Client: The target is a DUF2845 domain-containing protein from Alteromonadaceae, or possibly one domain of it: MRFFGFLLFFISISALATDTTRVRNVKCKGGWVTEGTSKLEVISYCGQPKFSDITSGANMVKNEDLLFVIKRKDYIISFSGGKVTHIGMIK

The starting binder is a nanobody: EVQLQASGGGLVQPGGSLRLSCAASGITISLYYMSWYRQAPGKQREVVATILTDGETLYQDSVEGRFTISRDMAKNTVYLQMNSLKPEDTAVYFCNAINFGASYLDYWGQGTQVTVSS

Modelled complex:
Amino acid sequence: MRFFGFLLFFISISALATDTTRVRNVKCKGGWVTEGTSKLEVISYCGQPKFSDITSGANMVKNEDLLFVIKRKDYIISFSGGKVTHIGMIK
Amino acid sequence: EVQLQASGGGLVQPGGSLRLSCAASGITISLYYMSWYRQAPGKQREVVATILTDGETLYQDSVEGRFTISRDMAKNTVYLQMNSLKPEDTAVYFCNAINFGASYLDYWGQGTQVTVSS
């Protein structure tokens, strides 16, 4: 079936090691994103992420990595407890 | 021409309620991220609540549980229901629309004053 080929392709993408360059900030249409920016602000400024990966931390602290496309560049923005902790530009 | 008409502000006692309305013309609000911002004297404008194109809602921590953003697509209007109002909610409130599609534009309404004092 042609649809099973697409599922294998998704699995291969998720297995890729992501090589990123850390940046201090990124400008979205609605405003600047820096470490400490809230998830509300990031979504309001930059739009909905292309992909999300939610990782649960100890003591009920939610950790998330969200993939954004900003000015045709891909960024992984990492959150802990709903606040930005890391911004990585994908090469 | 796109217009966002914010209304419903006023003077209210602590613990009171207000409902803000943002009537939109020239755009279809379901295609836009619709947000409420506020600006207190001497402070930077800050986002309070956002409703996404799919209807998901996001809130600033200080207002979550007290404020509710909603929309009526038949009236092309976004609302902010503000309950349990506190003096720190005193600000000018602004309606904002952003489209993140291929031809994205952002729009701002005029502000409506909310004052919470005894």

Where is the site?

Consultant: It centres on the target's helical residues K39, L40, E41, I43, S44, Y45 and C46, with K29, G47 and Q48 in loops and G30 and K83 in strands. Numbering runs sequentially along each chain, without an antibody scheme. Every structure and effect here is predicted, and none is measured. Each mutant is compared with the template, the best design up to that point.

Client: L105, in the binder's CDR3, only grazes the target's K29. What is your verdict on L105H: a help, a hindrance or neither?

Consultant: A predicted hindrance. The mutant has no reliable binding pose, and so faint an original contact does little to explain why.

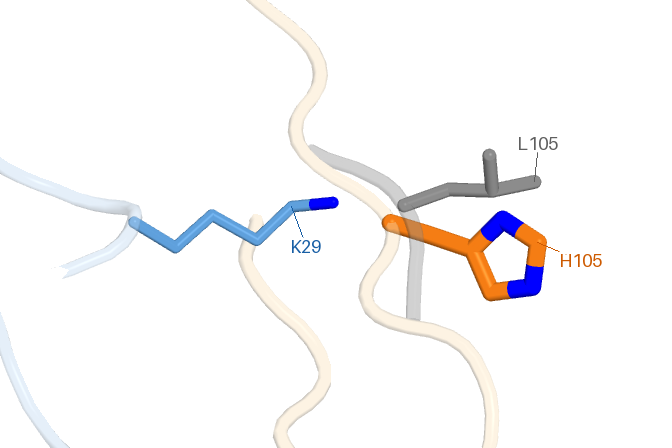
L105H beside the target's K29, with the old side chain gray, the new one orange and target residues blue. Throughout, dashed lines are the polar contacts of just the one model drawn; only those that persist from model to model count as bonds in the text.

Client: L58 in CDR2 rests against the target's L40 and I43. With L58I, is binding increased, decreased or unchanged?

Consultant: Decreased, in the prediction, with no well-defined pose. Isoleucine is just as hydrophobic but branches nearer the backbone, so the patch probably selects for shape too.

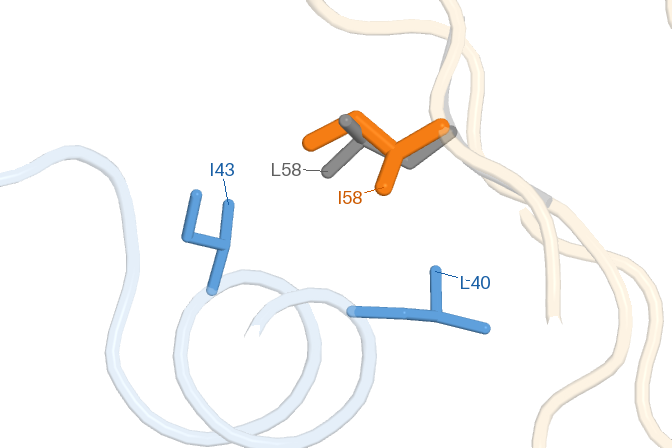
L58I with the target's L40 and I43.

Client: Y104 in CDR3 lies against the target's K29 and hydrogen-bonds to it through its own backbone. Does Y104R bring stronger binding?

Consultant: No, predicted binding weakens, and the pose becomes uncertain. Arginine removes a ring and puts a positive charge near a lysine, either of which could hurt.

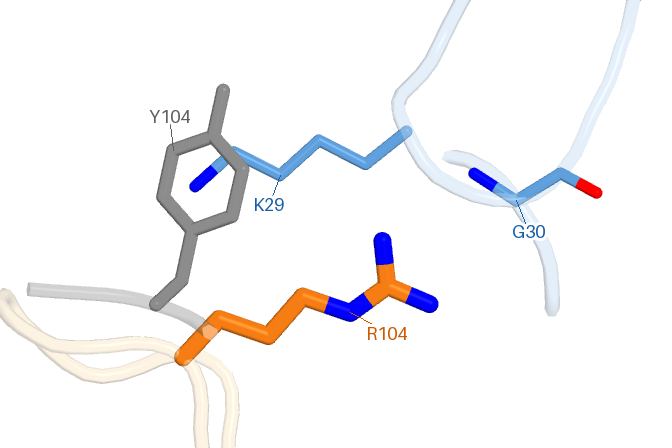
Y104R with the target's K29 and G30.

Client: Y33 in CDR1 contacts the target's I43, G47 and Q48, and hydrogen-bonds to the Q48 backbone. Is Y33Q good or bad for binding?

Consultant: Neither, by prediction, and the template stays. The nanobody takes a different pose, however, with Q33 hydrogen-bonding to the backbone of the target's R22. The tie therefore doesn't show that glutamine suits the original site.

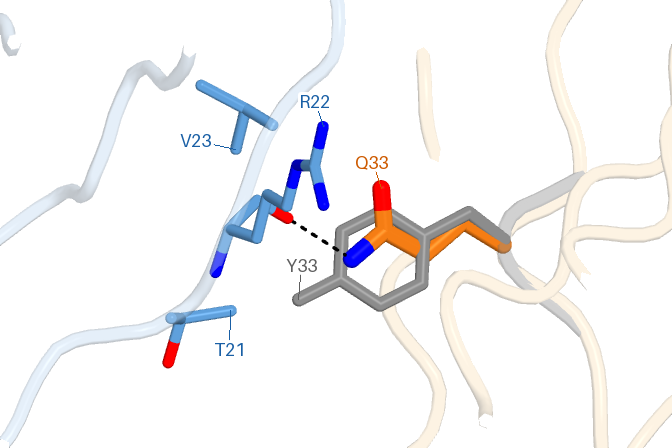
Y33Q near the target's T21, R22 and V23, with the old binder laid onto the new pose.

Client: Y33K replaces that same tyrosine. Is the mutant a worse binder than the template?

Consultant: Yes, it is expected to bind worse, and no clear pose emerges. A flexible, charged chain is probably a poor substitute for a flat ring over I43 and G47.

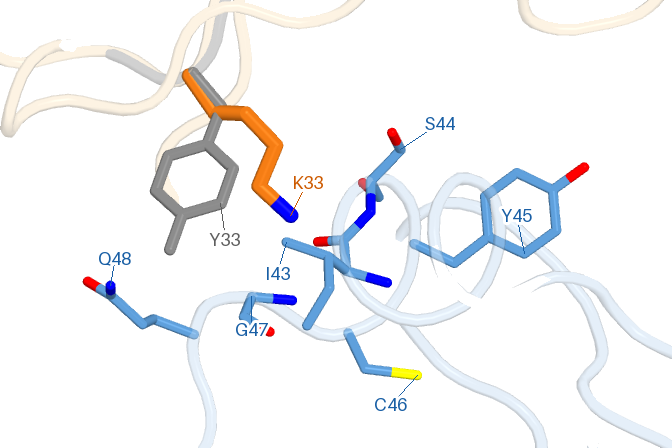
Y33K laid onto the earlier pose, with target residues I43 through Q48.

Client: I98 in CDR3 leans on the target's K29. What happens to affinity with I98V?

Consultant: Predicted affinity rises, and this mutant becomes the template. V98 has no lasting contact with the target, and Y104 loses its backbone hydrogen bond to K29. Those losses don't explain a gain, though a smaller side chain may let CDR3 settle more comfortably.

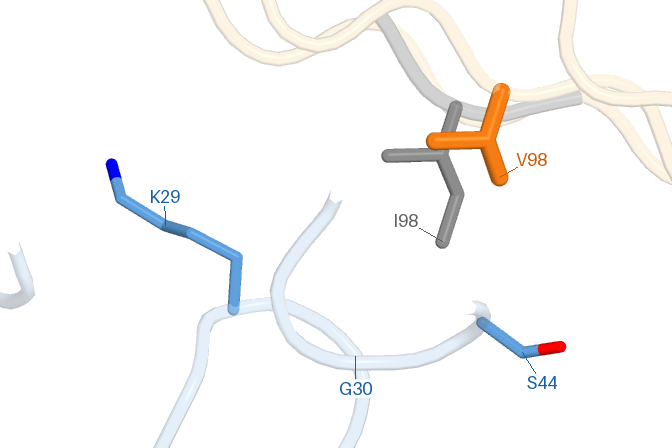
I98V with the target's K29, G30 and S44.

Client: Y104 still rests on the target's K29. Would Y104F help, hinder or do neither?

Consultant: It is predicted to hinder, leaving the pose in doubt. Only the hydroxyl is removed, so a ring alone seems insufficient, although the contacts reveal no role for that hydroxyl.

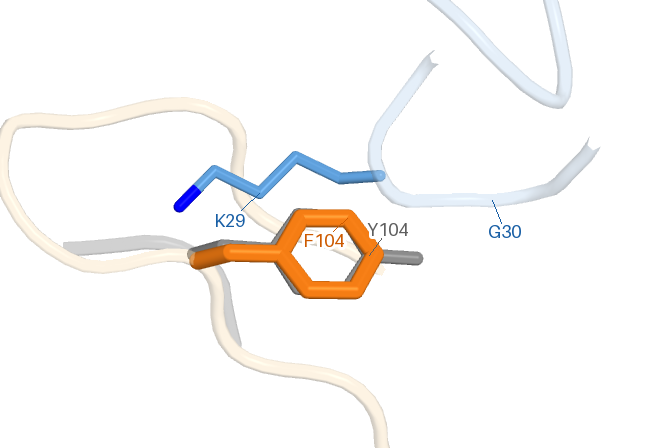
Y104F with the target's K29 and G30.

Client: L52 in CDR2 touches the target's I43. How would you classify binding after L52D?

Consultant: Sharply decreased, as modelled, with no dependable pose. Aspartate would press a charge against a hydrophobic side chain, probably giving up water with nothing to compensate.

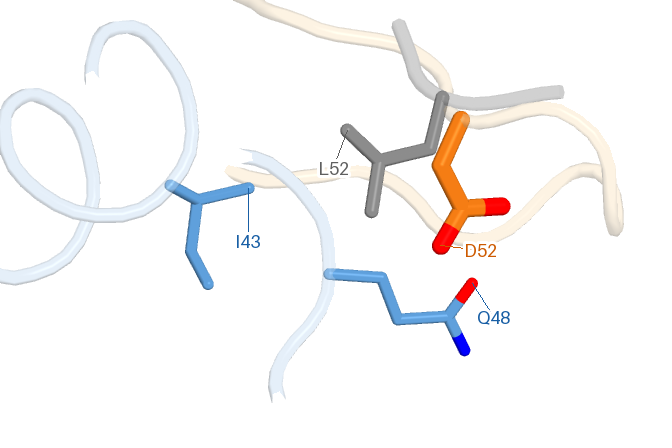
L52D with the target's I43 and Q48.

Client: F100 in CDR3 covers the target's Y45, C46 and G47. Does F100V strengthen binding?

Consultant: No, computed binding weakens greatly, and the nanobody cannot be placed with confidence. Valine is nonpolar but probably too short to span the end of the helix as the ring does.

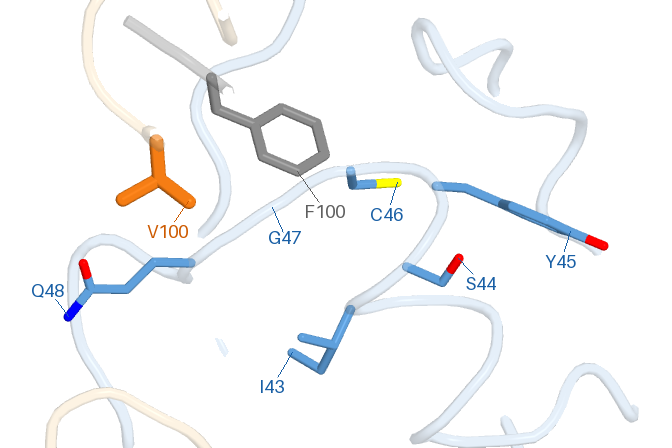
F100V with target residues I43 through Q48.

Client: In this template, Y33 touches the target's G47 and hydrogen-bonds to the Q48 backbone, while F100 covers Y45 to G47. Are Y33W and F100Y together good or bad?

Consultant: Very bad for predicted binding, with no settled pose. Both substitutions add bulk around G47, so crowding is plausible, but this mutant can't divide the blame between them.

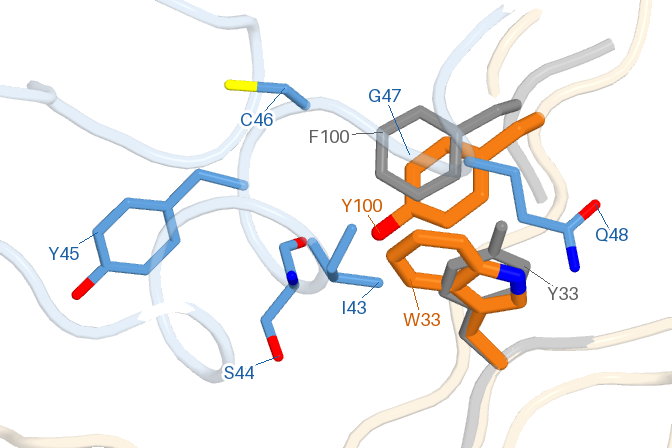
Y33W and F100Y laid onto the earlier pose, with target residues I43 through Q48.

Client: Does F100S, at that same contact with Y45 to G47, make a worse binder?

Consultant: Yes, much worse by prediction, and again without a trustworthy pose. Serine is small and polar, and presumably leaves bare the surface that phenylalanine covers.

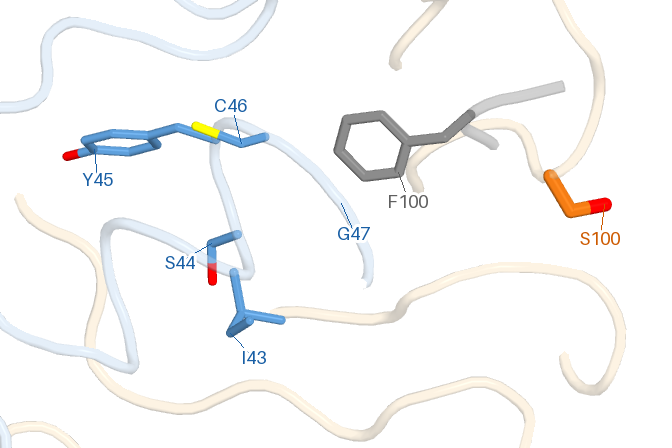
F100S laid onto the earlier pose, with target residues I43 through G47.

Client: Back to Y104, against the target's K29. What does Y104D do to affinity?

Consultant: Expected affinity falls, and the pose is unresolved. Aspartate could in principle pair with lysine, but with arginine and phenylalanine also losing ground, the position seems to favor tyrosine's particular shape and chemistry over either charge.

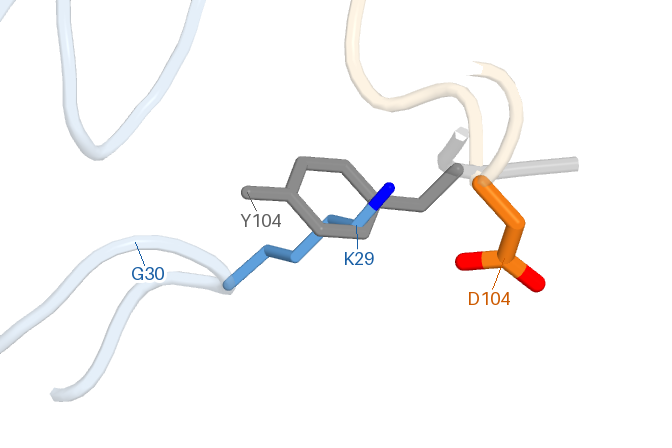
Y104D with the target's K29 and G30.

Client: What is your verdict on F100Y alone, replacing the ring over the target's Y45 to G47?

Consultant: A large predicted hindrance, with no firm pose. The added hydroxyl may clash or be buried without a partner, which with the valine and serine results suggests a snug, nonpolar fit. F100Y could also account for the double mutant's loss, so Y33W on its own remains an open question.

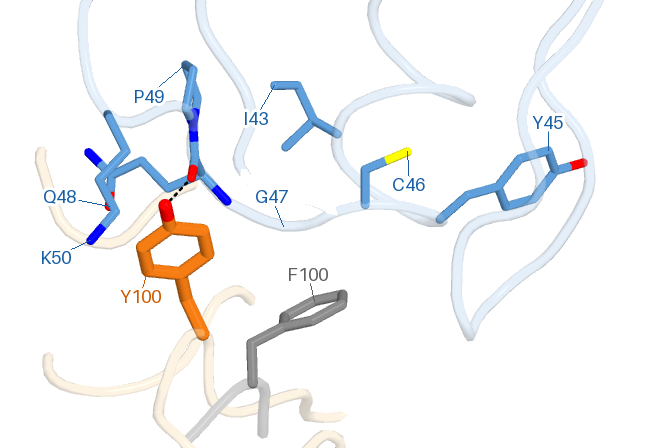
F100Y with the target's I43 and Y45 through K50.

Client: Y33 has its G47 contact and its hydrogen bond to the target's Q48 backbone. With Y33F, is binding increased, decreased or unchanged?

Consultant: Greatly increased, the prediction says, and this is the new template. F33 gives up the hydrogen bond and lies against I43, G47 and Q48. Without the hydroxyl, the ring can probably nestle closer, and that packing seems worth more than the bond.

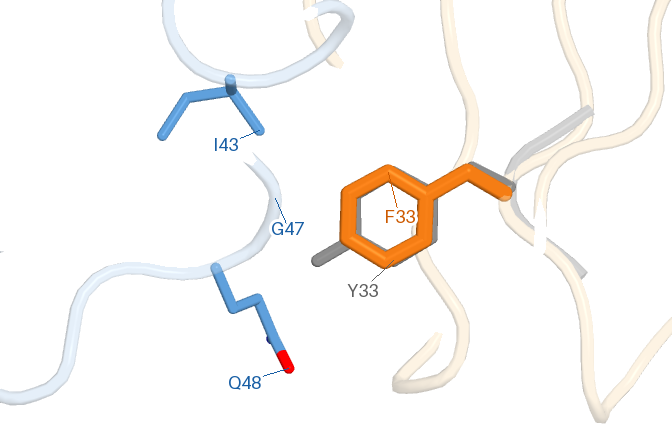
Y33F with the target's I43, G47 and Q48.

Client: Y59 in CDR2 just brushes the target's L40, and A102 in CDR3 has no persistent target contact. Do Y59L and A102E together bring stronger binding?

Consultant: Yes, stronger binding is predicted, and both join the template. L59 still only brushes L40, and E102 makes no regular contact either. The contacts don't explain the gain, and neither substitution can be credited alone.

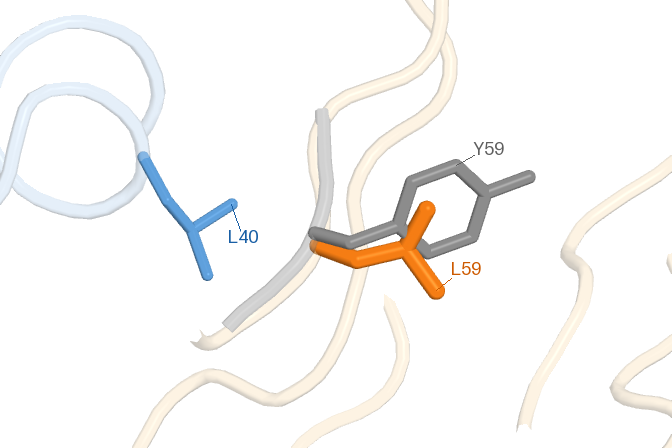
Y59L with the target's L40.

Client: L58 sits against the target's L40 and I43, and L59 skims L40. Good or bad: L58V with L59T?

Consultant: Very bad, as computed. V58 keeps L40 but loses I43, while T59 still skims L40. Valine's shorter reach is a likely cause, and like isoleucine it branches near the backbone, but L59T may contribute.

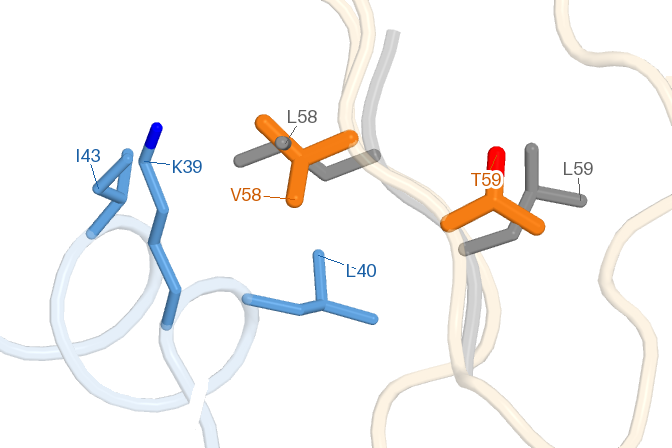
L58V and L59T with the target's K39, L40 and I43.

Client: F33 lies on the target's I43, G47 and Q48, and T50 in CDR2 hydrogen-bonds to the target's S44. Is the binder worse after F33G and T50S?

Consultant: Yes, it is predicted to bind far worse. The pose shifts, leaving G33 faintly touching Q48 and S50 faintly touching L40. The binder's Y37 now hydrogen-bonds to S44, its V47 meets S44 and its L52 meets Q48, but V47 loses E41, and F100 loses Y45 and C46. Removing the ring probably takes away a support for the original pose, though T50S may share the blame.

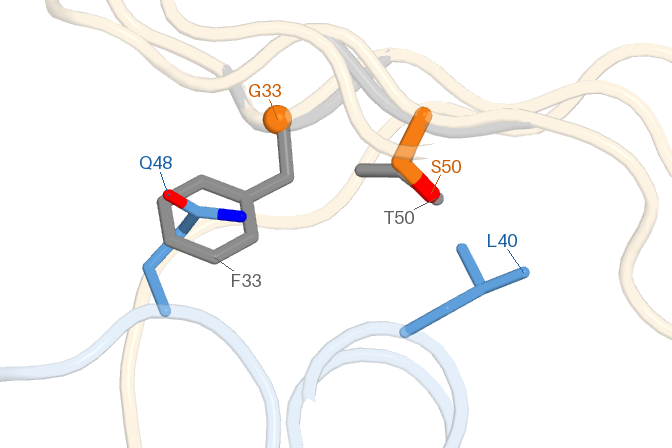
F33G and T50S near the target's L40 and Q48, with the old binder laid onto the new pose.

Client: L58 contacts the target's L40 and I43, and Y104 its K29. What happens to affinity with L58M and Y104W?

Consultant: Modelled affinity falls. M58 keeps both contacts and reaches K39, W104 stays on K29, and the binder's L52 picks up Q48. However, a salt bridge that the template makes between its framework D61 and the target's K83 disappears. That loss may outweigh the extra packing, but I can't assign it to either substitution.

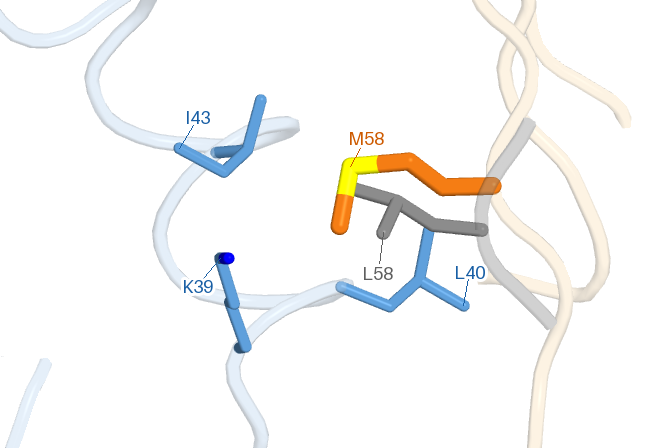
L58M with the target's K39, L40 and I43.

Client: L52 rests on the target's I43. Is L52Y a help, a hindrance or neither?

Consultant: A major hindrance in the prediction, with no convincing pose. Tyrosine is probably too bulky here. Together with the aspartate result, this suggests a space suited to a medium-sized nonpolar side chain.

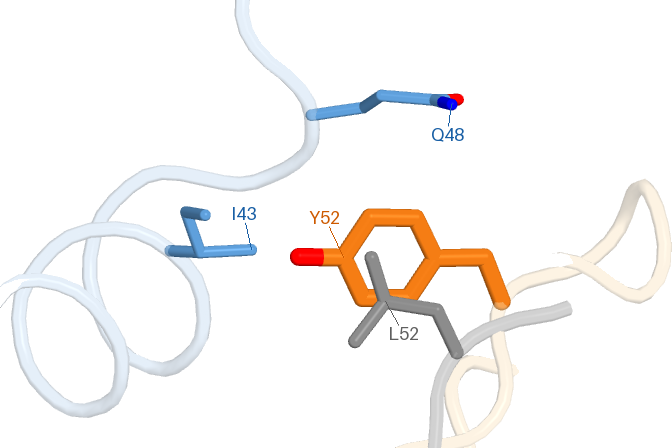
L52Y with the target's I43 and Q48.

Client: Which design comes out best overall?

Consultant: The one carrying Y33F, Y59L, I98V and A102E. It is predicted to bind far better than the starting nanobody, and its modelled interface is confident. Its sequence is: EVQLQASGGGLVQPGGSLRLSCAASGITISLYFMSWYRQAPGKQREVVATILTDGETLLQDSVEGRFTISRDMAKNTVYLQMNSLKPEDTAVYFCNAVNFGESYLDYWGQGTQVTVSS

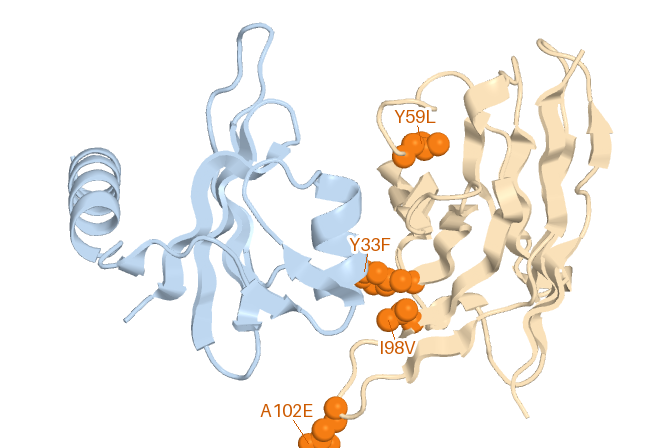
The whole final complex, with the target pale blue, the binder pale orange and the side chains that differ from the start as orange spheres.

Client: So what does this target want from a binder?

Consultant: The predictions favor close-fitting nonpolar side chains along the helix and at its end. They prefer phenylalanine at binder position 33, over the target's I43, G47 and Q48, and at 100, over Y45, C46 and G47. Leucine suits 52, against I43, and 58, against L40 and I43. Tyrosine is preferred at 104, beside K29, and valine over isoleucine at 98.

The modelled interface also includes the binder's V47 against L40 and E41, T50's hydrogen bond to S44 and D61's salt bridge to K83, though none of these is tested alone. L59 and E102 are favored only as a pair.

The predictions argue against hydroxyls on the rings at 33 and 100, small residues at 100, charged replacements at 33, 52 or 104, a bulky ring at 52, branching near the backbone at 58 and histidine at 105. On this surface they favor a snug shape over simply adding contacts or hydrogen bonds.